Designing a nanobody against a Streptomyces family I36 peptidase inhibitor

A phenylalanine on a β-strand, ringed by side chains from the starting nanobody, is the landmark of this site on our target, a Streptomyces peptidase inhibitor family I36 protein. All structures and binding effects here are inferred by computation, not measured.

Target sequence: MRRAVHIKAAATALAGAAAFCLLKPAPAVASTAYGCDWPKVCFYLTGDDWSRRAPTAGYEDITRHFQELGPRSKGADWVFNSRNDDRALIRYTFGGRTGEVCLGPNKSLSLGAHTTVTHIKIEDSRAC

Starting nanobody sequence: QVQLQESGGGLVQAGGSLRLSCAASGSTSNINIMGWYRQAPGKLRELVAAINFLGLTDYADSVKGRFTISRDNAKNTVYLQMNSLKAEDTAVYYCNAIVPVGGKFVDYWGQGTQVTVSS

In silico complex, binder last:
């Protein structure tokens, strides 16, 4: 299962039976994913994009090799992995050096202003 | 919400060594980058060394091979080991921390510590 949908059970009851409060069904919890629809790993170019829960790019394919990030994801300040069972490896540069970080399921990451994310590889493994 | 306390500055002869320390306190769990900058009189503040939360480091070309930044995560402290000091290393050295706060990166600065290298 790639991501669990959180369903809050609620019942709407308009019965002539006394004593029951009317409960409306709760919607599935979509907004807790920072605007990132499962099963994407979402990128946010700026802190404003992150704060508005407005990802600028998303990736969802499991691949053998690192994918170079496009113009709406390269250099993003924030990354969120909405997947439940899959990790994302993120390649970045810091001061001209190349690093790699593992971003586990349902985790977010900010690498700072001096850091440029450059590549992603989503893997069918949850453990970092 | 991060306070930085620098120590270890002073007067040293050329060729000597100093170790600067910077202890962070307050809301330190989210510090993204820590680093050292320096400013000599009449010059712009320049990066000396930085270390990110994953341990990757960056150095100004002028200090590579002589200076080493390191981090003690248990103490929330970064160090700058300065070897083979030269007169041109004379400056006020500032500790810096960069923290994500509400979706923005906020810089925190220490008070500065004077390093004077006599020739």
């Amino acid at each position: 299962m790639r991501r669990a949908v959180h369903i809050k059970a609620a019942a709407t009851a308009l019965a002539g039976a006394a004593a029951f409060c009317l409960l409306k069904p709760a919607p599935a919890v979509a907004s807790t994913a920072y605007g990132c629809d499962w099963p994407k790993v979402c990128f946010y170019l700026t802190g404003d994009d992150w704060s508005r829960r407005a990802p600028t790019a998303g990736y969802e394919d499991i691949t053998r090799h690192f994918q170079e990030l496009g113009p709406r994801s390269k250099g993003a300040d924030w990354v969120f992995n909405s997947r439940n069972d899959d990790r994302a490896l993120i390649r970045y540069t810091f001061g001209g050096r190349t690093g790699e970080v593992c971003l586990g399921p349902n985790k977010s990451l900010s690498l700072g202003a001096h850091t440029t994310v450059t590549h992603i590889k989503i893997e069918d493994s949850r453990a970092c | 919400q991060v306070q930085l306390q620098e120590s270890g500055g002073g007067l040293v002869q050329a060729g000597g060594s100093l170790r600067l320390s910077c202890a962070a306190s307050g809301s330190t769990s989210n510090i993204n980058i820590m680093g050292w900058y320096r400013q000599a009189p009449g010059k712009l503040r320049e990066l000396v060394a930085a270390i990110n939360f994953l341990g990757l480091t960056d150095y100004a070309d002028s200090v590579k091979g002589r200076f080493t930044i390191s981090r003690d995560n248990a103490k929330n402290t970064v160090y700058l080991q300065m070897n083979s000091l030269k007169a041109e290393d004379t400056a006020v050295y500032y500790c810096n921390a960069i923290v994500p706060v509400g979706g923005k990166f906020v810089d925190y600065w220490g008070q500065g510590t004077q390093v004077t290298v006599s020739s």

Numbering runs sequentially along each chain, not by an antibody scheme. The landmark is target Phe94, touched by binder Ile33 in the CDR1 loop and Asn52, Leu56 and Asp58 in CDR2, while CDR3 reaches target Asp77 and Trp78. Each variant is compared with its parent, the best design so far. Mutated residues always belong to the binder, and the partners they touch to the target.

1. In the starting design, Ile33 and Asn52 rest on target Phe94, Lys104 grazes Asp48, and Asn30 has no consistent partner. How would you describe the impact of p.Asn30Ser + p.Ile33Val + p.Asn52Phe + p.Lys104Arg on binding? Prediction: strongly negative, most likely. No reliable complex emerges. A phenyl ring at 52 may crowd Phe94, but the mutations cannot be judged separately.

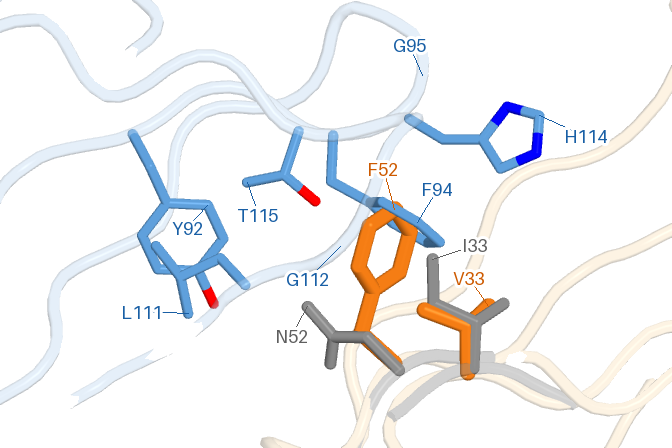
Mutations p.Asn52Phe + p.Ile33Val are laid onto the parent's pose near target Tyr92 and Phe94, with old side chains gray, new ones orange and target residues blue. Throughout, dashed lines are the polar contacts of just the one model drawn; a bond that most other predictions lack is treated as absent in the text.

2. Ile33 touches target Phe94, and Asp58 lies against Phe94 and Gly95. Hypothetically, would p.Ile33Val + p.Asp58Leu make binding worse or better? Prediction: better, and this becomes the parent. Val33 keeps Phe94, Leu58 adds His114 to the old partners, and binder Thr57 gains a hydrogen bond to Arg97. Replacing a charge with hydrocarbon beside an aromatic ring plausibly helps, though neither mutation is tested alone.

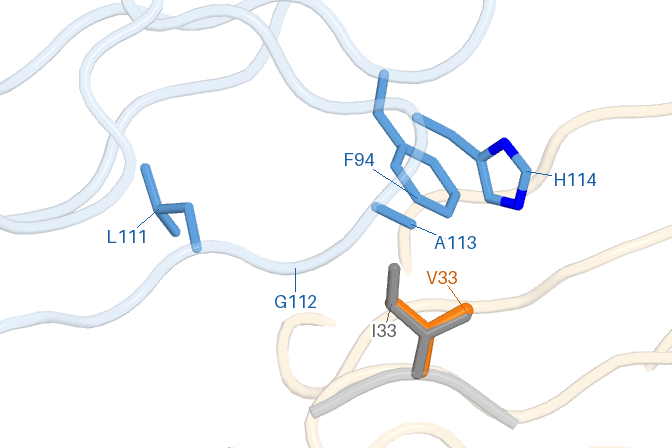
Mutation p.Ile33Val appears beside target Phe94 and Ala113.

3. Asn52 now hydrogen-bonds to target Tyr92 and touches Phe94, while Ile98 in CDR3 brushes Ala113. Before p.Asn52Val + p.Ile98Trp goes on the order sheet, does it hurt binding? Prediction: yes, binding suffers greatly. The binder cannot be placed with confidence. Valine cannot make that side-chain hydrogen bond, and tryptophan may be too bulky; either could be responsible.

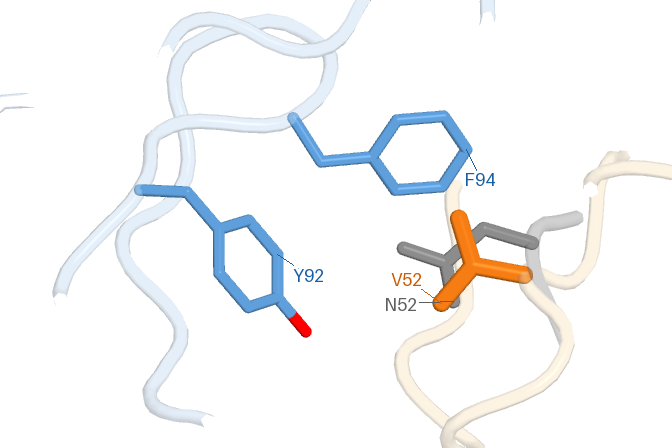
Mutation p.Asn52Val is shown with target Tyr92 and Phe94.

4. Ala50 in CDR2 just reaches target Phe94, and Phe105 in CDR3 covers Asp77, Ser110, Leu111 and Gly112. True or false: with p.Ala50Pro + p.Phe105Tyr, the nanobody no longer binds as well as the parent? Prediction: true, it binds far less well. Its position becomes uncertain. Proline may distort the start of CDR2, or tyrosine's hydroxyl may lack room.

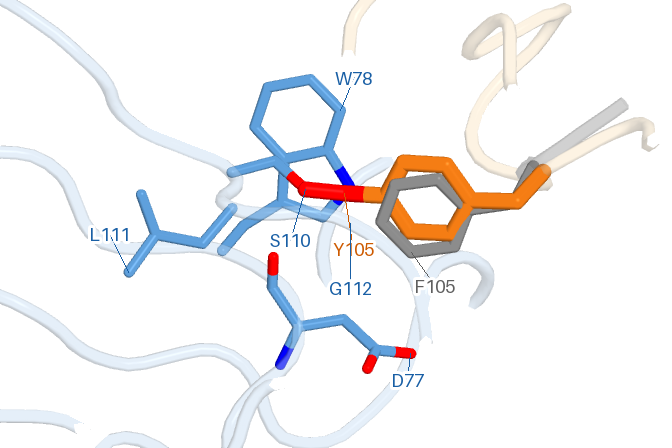
Mutation p.Phe105Tyr appears among target Asp77, Trp78 and Ser110.

5. Thr57 hydrogen-bonds to target Arg97, and Leu58 contacts Phe94, Gly95 and His114. What impact does p.Thr57Leu + p.Leu58Ser have? Prediction: very negative, most likely. No dependable arrangement is found. Leucine lacks threonine's hydroxyl, and small, polar serine probably leaves the aromatic patch poorly covered.

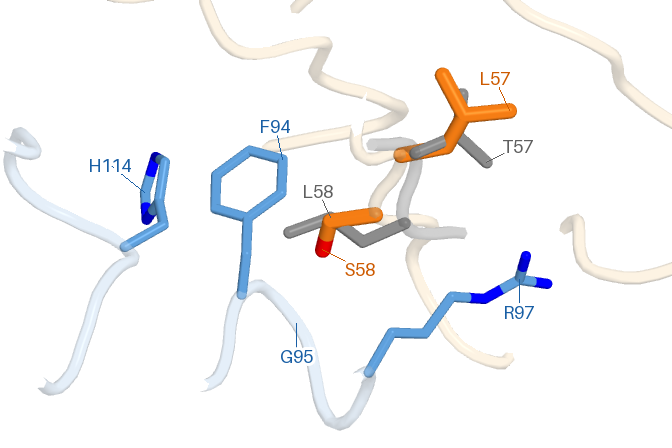
Mutations p.Thr57Leu + p.Leu58Ser are drawn with target Phe94, Arg97 and His114.

6. Phe53 in CDR2 leans on target Leu111, and Thr57 hydrogen-bonds to Arg97. Would p.Phe53Tyr + p.Thr57Asn make binding worse or better? Prediction: far better, and both mutations carry forward. Tyr53 hydrogen-bonds to the Ser110 backbone, while Asn57 only skims Phe94 and Arg97. Binder Asn32 gains a hydrogen bond to Ser110, as does the binder's Gly103 backbone to Trp78, although binder Asn52 loses its Tyr92 bond and binder Phe105 leaves Leu111. A ring that can also satisfy a backbone polar group may explain the gain, but its share is not isolated.

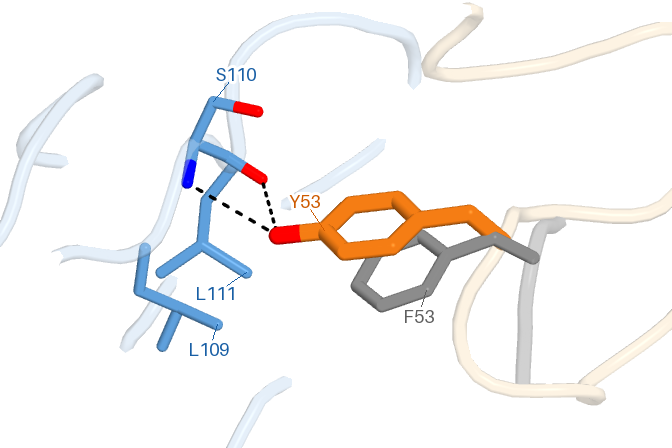
Mutation p.Phe53Tyr lies beside target Leu109, Ser110 and Leu111.

7. Asn52 and Leu58 flank target Phe94, Tyr53 bonds to the Ser110 backbone, and Phe105 meets Asp77, Ser110 and Gly112. Before we order p.Asn52Phe + p.Tyr53Phe + p.Leu58Asn + p.Phe105Pro, does it hurt binding? Prediction: yes, severely. No convincing complex forms, perhaps because a bonding hydroxyl and much of the nonpolar surface at 58 and 105 disappear together.

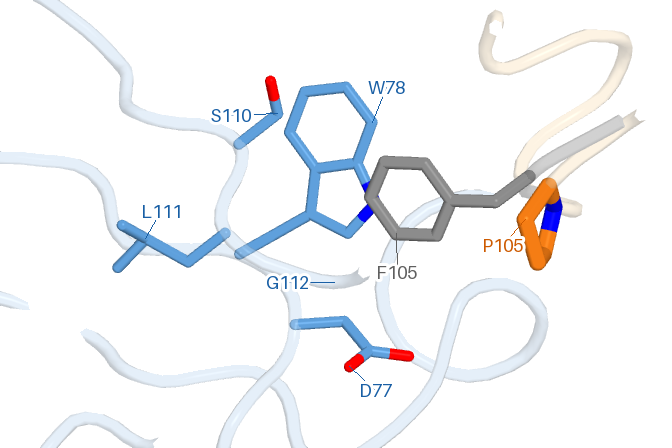
Mutation p.Phe105Pro is laid onto the parent's pose near target Asp77, Ser110 and Gly112.

8. Asn32 in CDR1 hydrogen-bonds to target Ser110, Val33 and Asn52 touch Phe94, and Ile98 touches Ala113. True or false: p.Asn32Thr + p.Val33Ile + p.Asn52His + p.Ile98Leu weakens binding? Prediction: false; it binds better and becomes the parent. Thr32 bonds to Ser110 and nestles against Leu111, the restored Ile33 adds Ala113, and Leu98 spans Gly112 and Ala113. His52 keeps Phe94, reaches Thr115 and hydrogen-bonds to the Leu111 backbone. Binder Leu47, Ala50 and Lys104 settle against His114, Phe94 and Gly47, respectively. Together, the mutations seem to fit the target's 111–114 loop more closely.

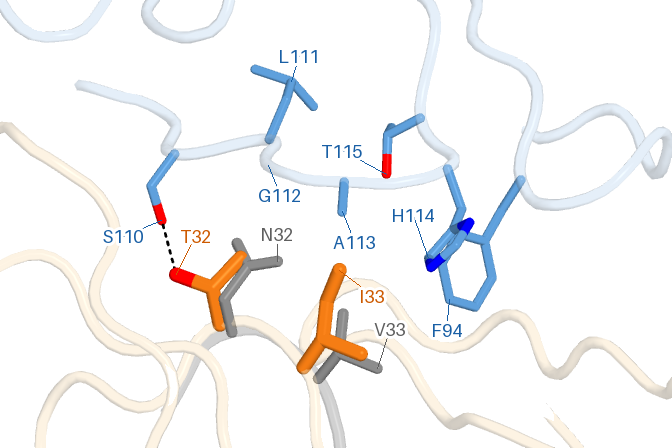
Mutations p.Asn32Thr + p.Val33Ile appear with target Phe94, Ser110 and Ala113.

9. Asn57 and CDR3's Gly103 use their backbones to hydrogen-bond to target Arg97 and Trp78, respectively. How would you describe the effect of p.Asn57Ile + p.Gly103Leu? Prediction: sharply negative, most likely. The binding geometry is unresolved. Even backbone bonds depend on side chains, and glycine may allow a turn that leucine resists.

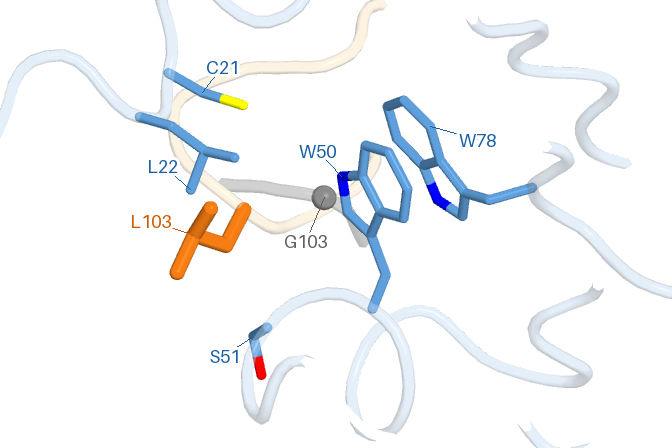
Mutation p.Gly103Leu is shown near target Trp50, Ser51 and Trp78.

10. Ile33 contacts target Phe94 and Ala113, and the Asn57 backbone bonds to Arg97. Would p.Ile33Val + p.Asn57Lys leave binding worse or better? Prediction: far worse. Val33 loses Ala113, and Lys57 hardly reaches Phe94 or Arg97. Binder His52 and Leu54 gain packing, but binder Leu47 leaves His114, and CDR3 loses its backbone bonds to Ser51 and Trp78. Since Val33 is tolerated in variant 2, repulsion between lysine and Arg97 is a reasonable suspect, though valine's surroundings have changed too.

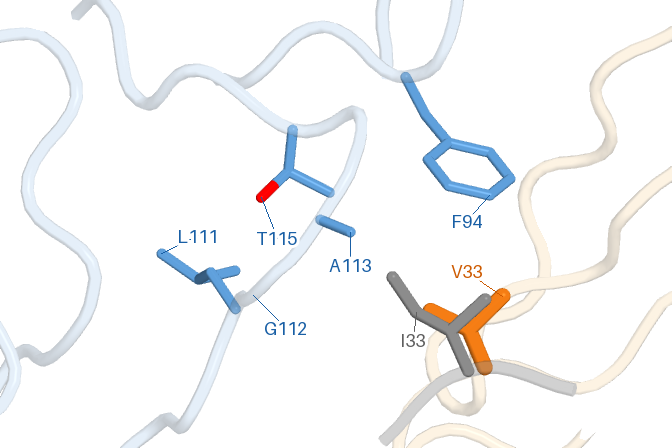
Mutation p.Ile33Val is drawn with target Phe94, Ala113 and Thr115.

11. Leu54 in CDR2 sits against target Tyr92 and Val101, and Ile33 against Phe94 and Ala113. Before ordering p.Ile33Val + p.Leu54Gly, should we expect harm? Prediction: yes, binding suffers badly. No trustworthy pose results. Glycine removes the side chain covering a hydrophobic patch and may also loosen the loop.

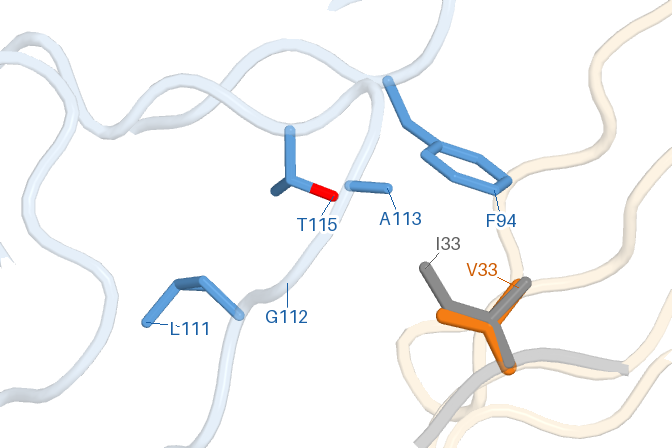
Mutation p.Ile33Val is laid onto the parent's pose near target Phe94 and Ala113.

12. Ala50 touches target Phe94, Leu54 meets Tyr92 and Val101, Leu56 lies across Tyr92, Phe94 and Arg97 through Gly99, and Gly103 bonds to Trp78. True or false: p.Ala50Gly + p.Leu54Tyr + p.Leu56Tyr + p.Gly103Ile binds less well than the parent? Prediction: true, by a wide margin. The binder finds no clear placement. Tyrosines may overfill the leucines' spaces, although removing or adding glycine could also reshape the loops.

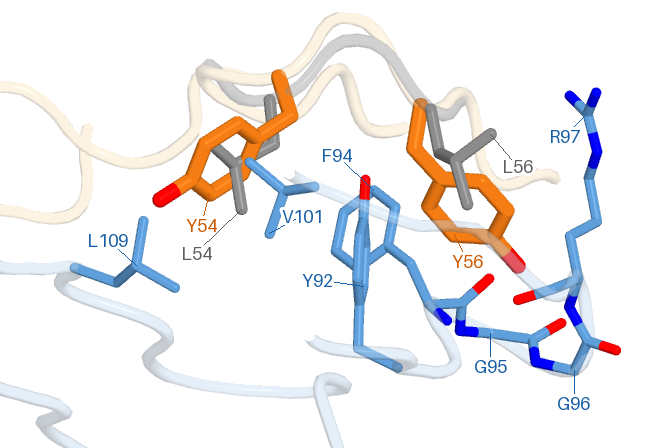
Mutations p.Leu54Tyr + p.Leu56Tyr are laid onto the parent's pose near target Tyr92, Phe94 and Val101.

13. Tyr53 bonds to the target's Ser110 backbone, and Gly103 to Trp78. What is the impact of p.Tyr53Trp + p.Gly103His? Prediction: heavily negative, most likely. Trp53 finds no lasting partner, and His103 trades the Trp78 bond for contact with Gly47 and Ser51. Binder Thr32 also loses Ser110, and binder Leu47 loses His114. The larger side chains apparently cannot repay the lost hydrogen bonds.

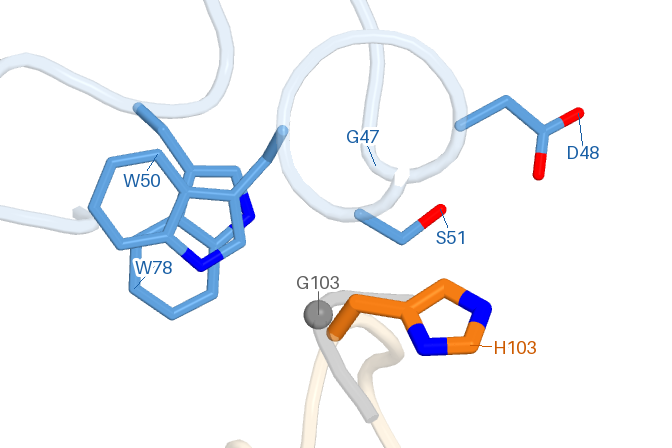
Mutation p.Gly103His appears beside target Gly47, Ser51 and Trp78.

14. Leu98 rests on target Gly112 and Ala113, while Gly103 bonds to Trp78. Hypothetically, is binding worse or better with p.Leu98Phe + p.Gly103Arg? Prediction: much worse. There are no reliable contacts to explain it. Every replacement of Gly103 so far accompanies a large loss, suggesting a need for glycine, though none comes alone.

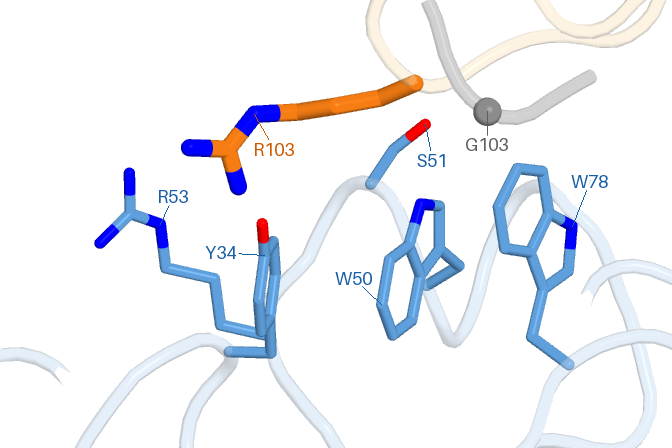
Mutation p.Gly103Arg is shown with target Trp50, Arg53 and Trp78.

15. Thr32 hydrogen-bonds to target Ser110, His52 to the Leu111 backbone, and the backbone of Gly102 in CDR3 to Ser51; Leu54 covers Tyr92 and Val101. Before p.Thr32Val + p.His52Val + p.Leu54Val + p.Gly102Gln joins the order, does it hurt binding? Prediction: yes, greatly. The complex is poorly defined, possibly because valine cannot reproduce the polar contacts of threonine or histidine.

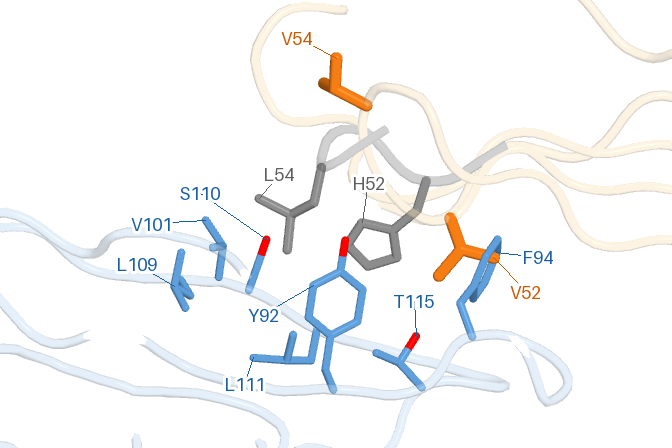
Mutations p.His52Val + p.Leu54Val are laid onto the parent's pose near target Tyr92, Phe94 and Leu111.

16. Tyr53 and Asn57 bond to target Ser110 and Arg97, respectively, Lys104 forms a salt bridge with Asp48, and Phe105 contacts Asp77, Trp78, Ser110 and Gly112. True or false: p.Tyr53Pro + p.Asn57Tyr + p.Lys104Arg + p.Phe105Tyr falls short of the parent? Prediction: true, it binds far less well. No credible pose appears. Arginine preserves the charge, but proline removes the tyrosine hydroxyl at 53 and may bend CDR2; the cause remains open.

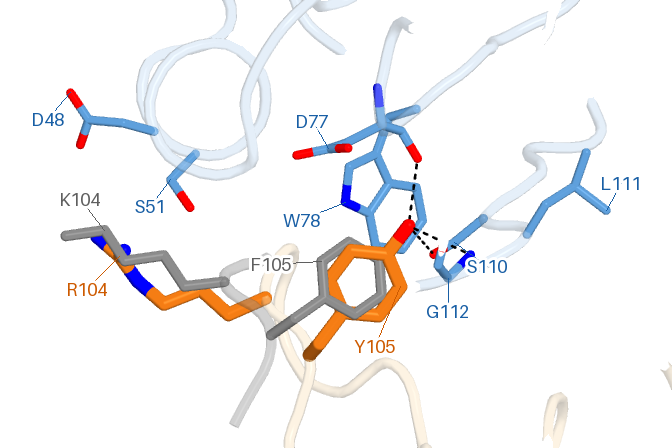
Mutations p.Lys104Arg + p.Phe105Tyr are drawn with target Asp48, Asp77 and Trp78.

17. Leu98 touches target Gly112 and Ala113, and Phe105 sits among Asp77, Trp78, Ser110 and Gly112. How would you describe the impact of p.Leu98Ile + p.Phe105Tyr? Prediction: strongly negative, most likely. The binder's placement is uncertain. Earlier parents tolerate Ile98, whereas every variant with Tyr105 fares badly, so the added hydroxyl is the likelier cause.

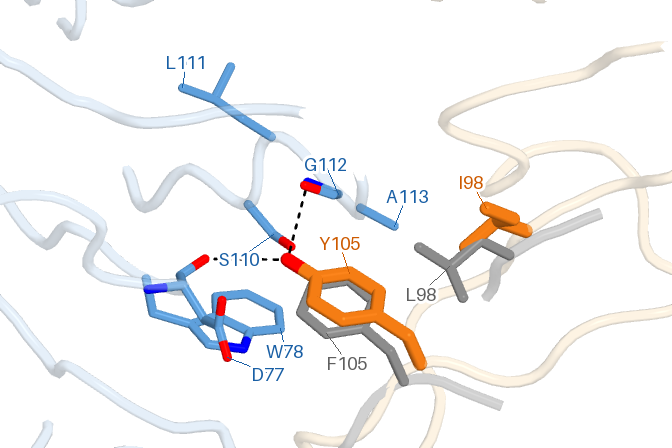
Mutations p.Leu98Ile + p.Phe105Tyr appear with target Asp77, Trp78, Gly112 and Ala113.

The best design is variant 8, predicted to bind far better than the start, with a confidently modelled interface. It carries p.Asn32Thr + p.Asn52His + p.Phe53Tyr + p.Thr57Asn + p.Asp58Leu + p.Ile98Leu, with position 33 back at isoleucine.

Final sequence: QVQLQESGGGLVQAGGSLRLSCAASGSTSNITIMGWYRQAPGKLRELVAAIHYLGLNLYADSVKGRFTISRDNAKNTVYLQMNSLKAEDTAVYYCNALVPVGGKFVDYWGQGTQVTVSS

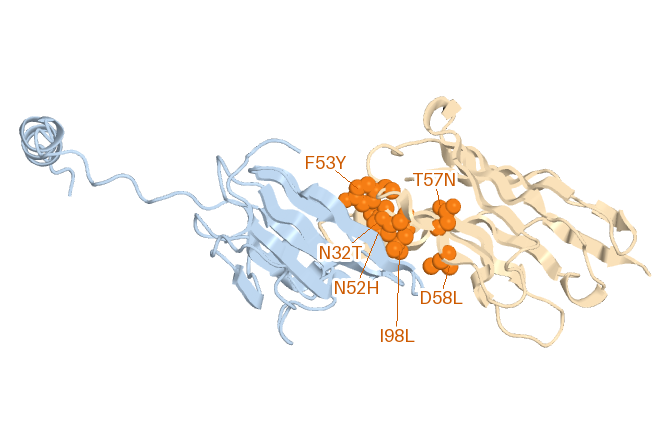
The final complex shows the target in pale blue, the binder in pale orange and side chains that differ from the start as orange spheres.

What does this target want? Around target Phe94 and Tyr92, the predictions favor aliphatic binder side chains: Ile33, a small Ala50, and leucines at 54, 56 and 58. Along target Ser110 and Leu111, they favor hydrogen-bonding partners, namely binder Thr32, His52 and Tyr53. The binder's Asn57 backbone holds Arg97, while its framework residues Tyr37 and Leu47 meet His114.

In CDR3, they favor Leu98 against the target's loop, Pro100 on Trp78, glycines at 102 and 103 for backbone hydrogen bonds, a positive Lys104 opposite Asp48, and an unsubstituted phenyl ring at 105. They argue against any side chain at 103, tyrosine at 105, nonpolar replacements at 52, shrinking the leucines at 54 and 58, and new prolines. Because every variant combines mutations, each of these preferences is an inference.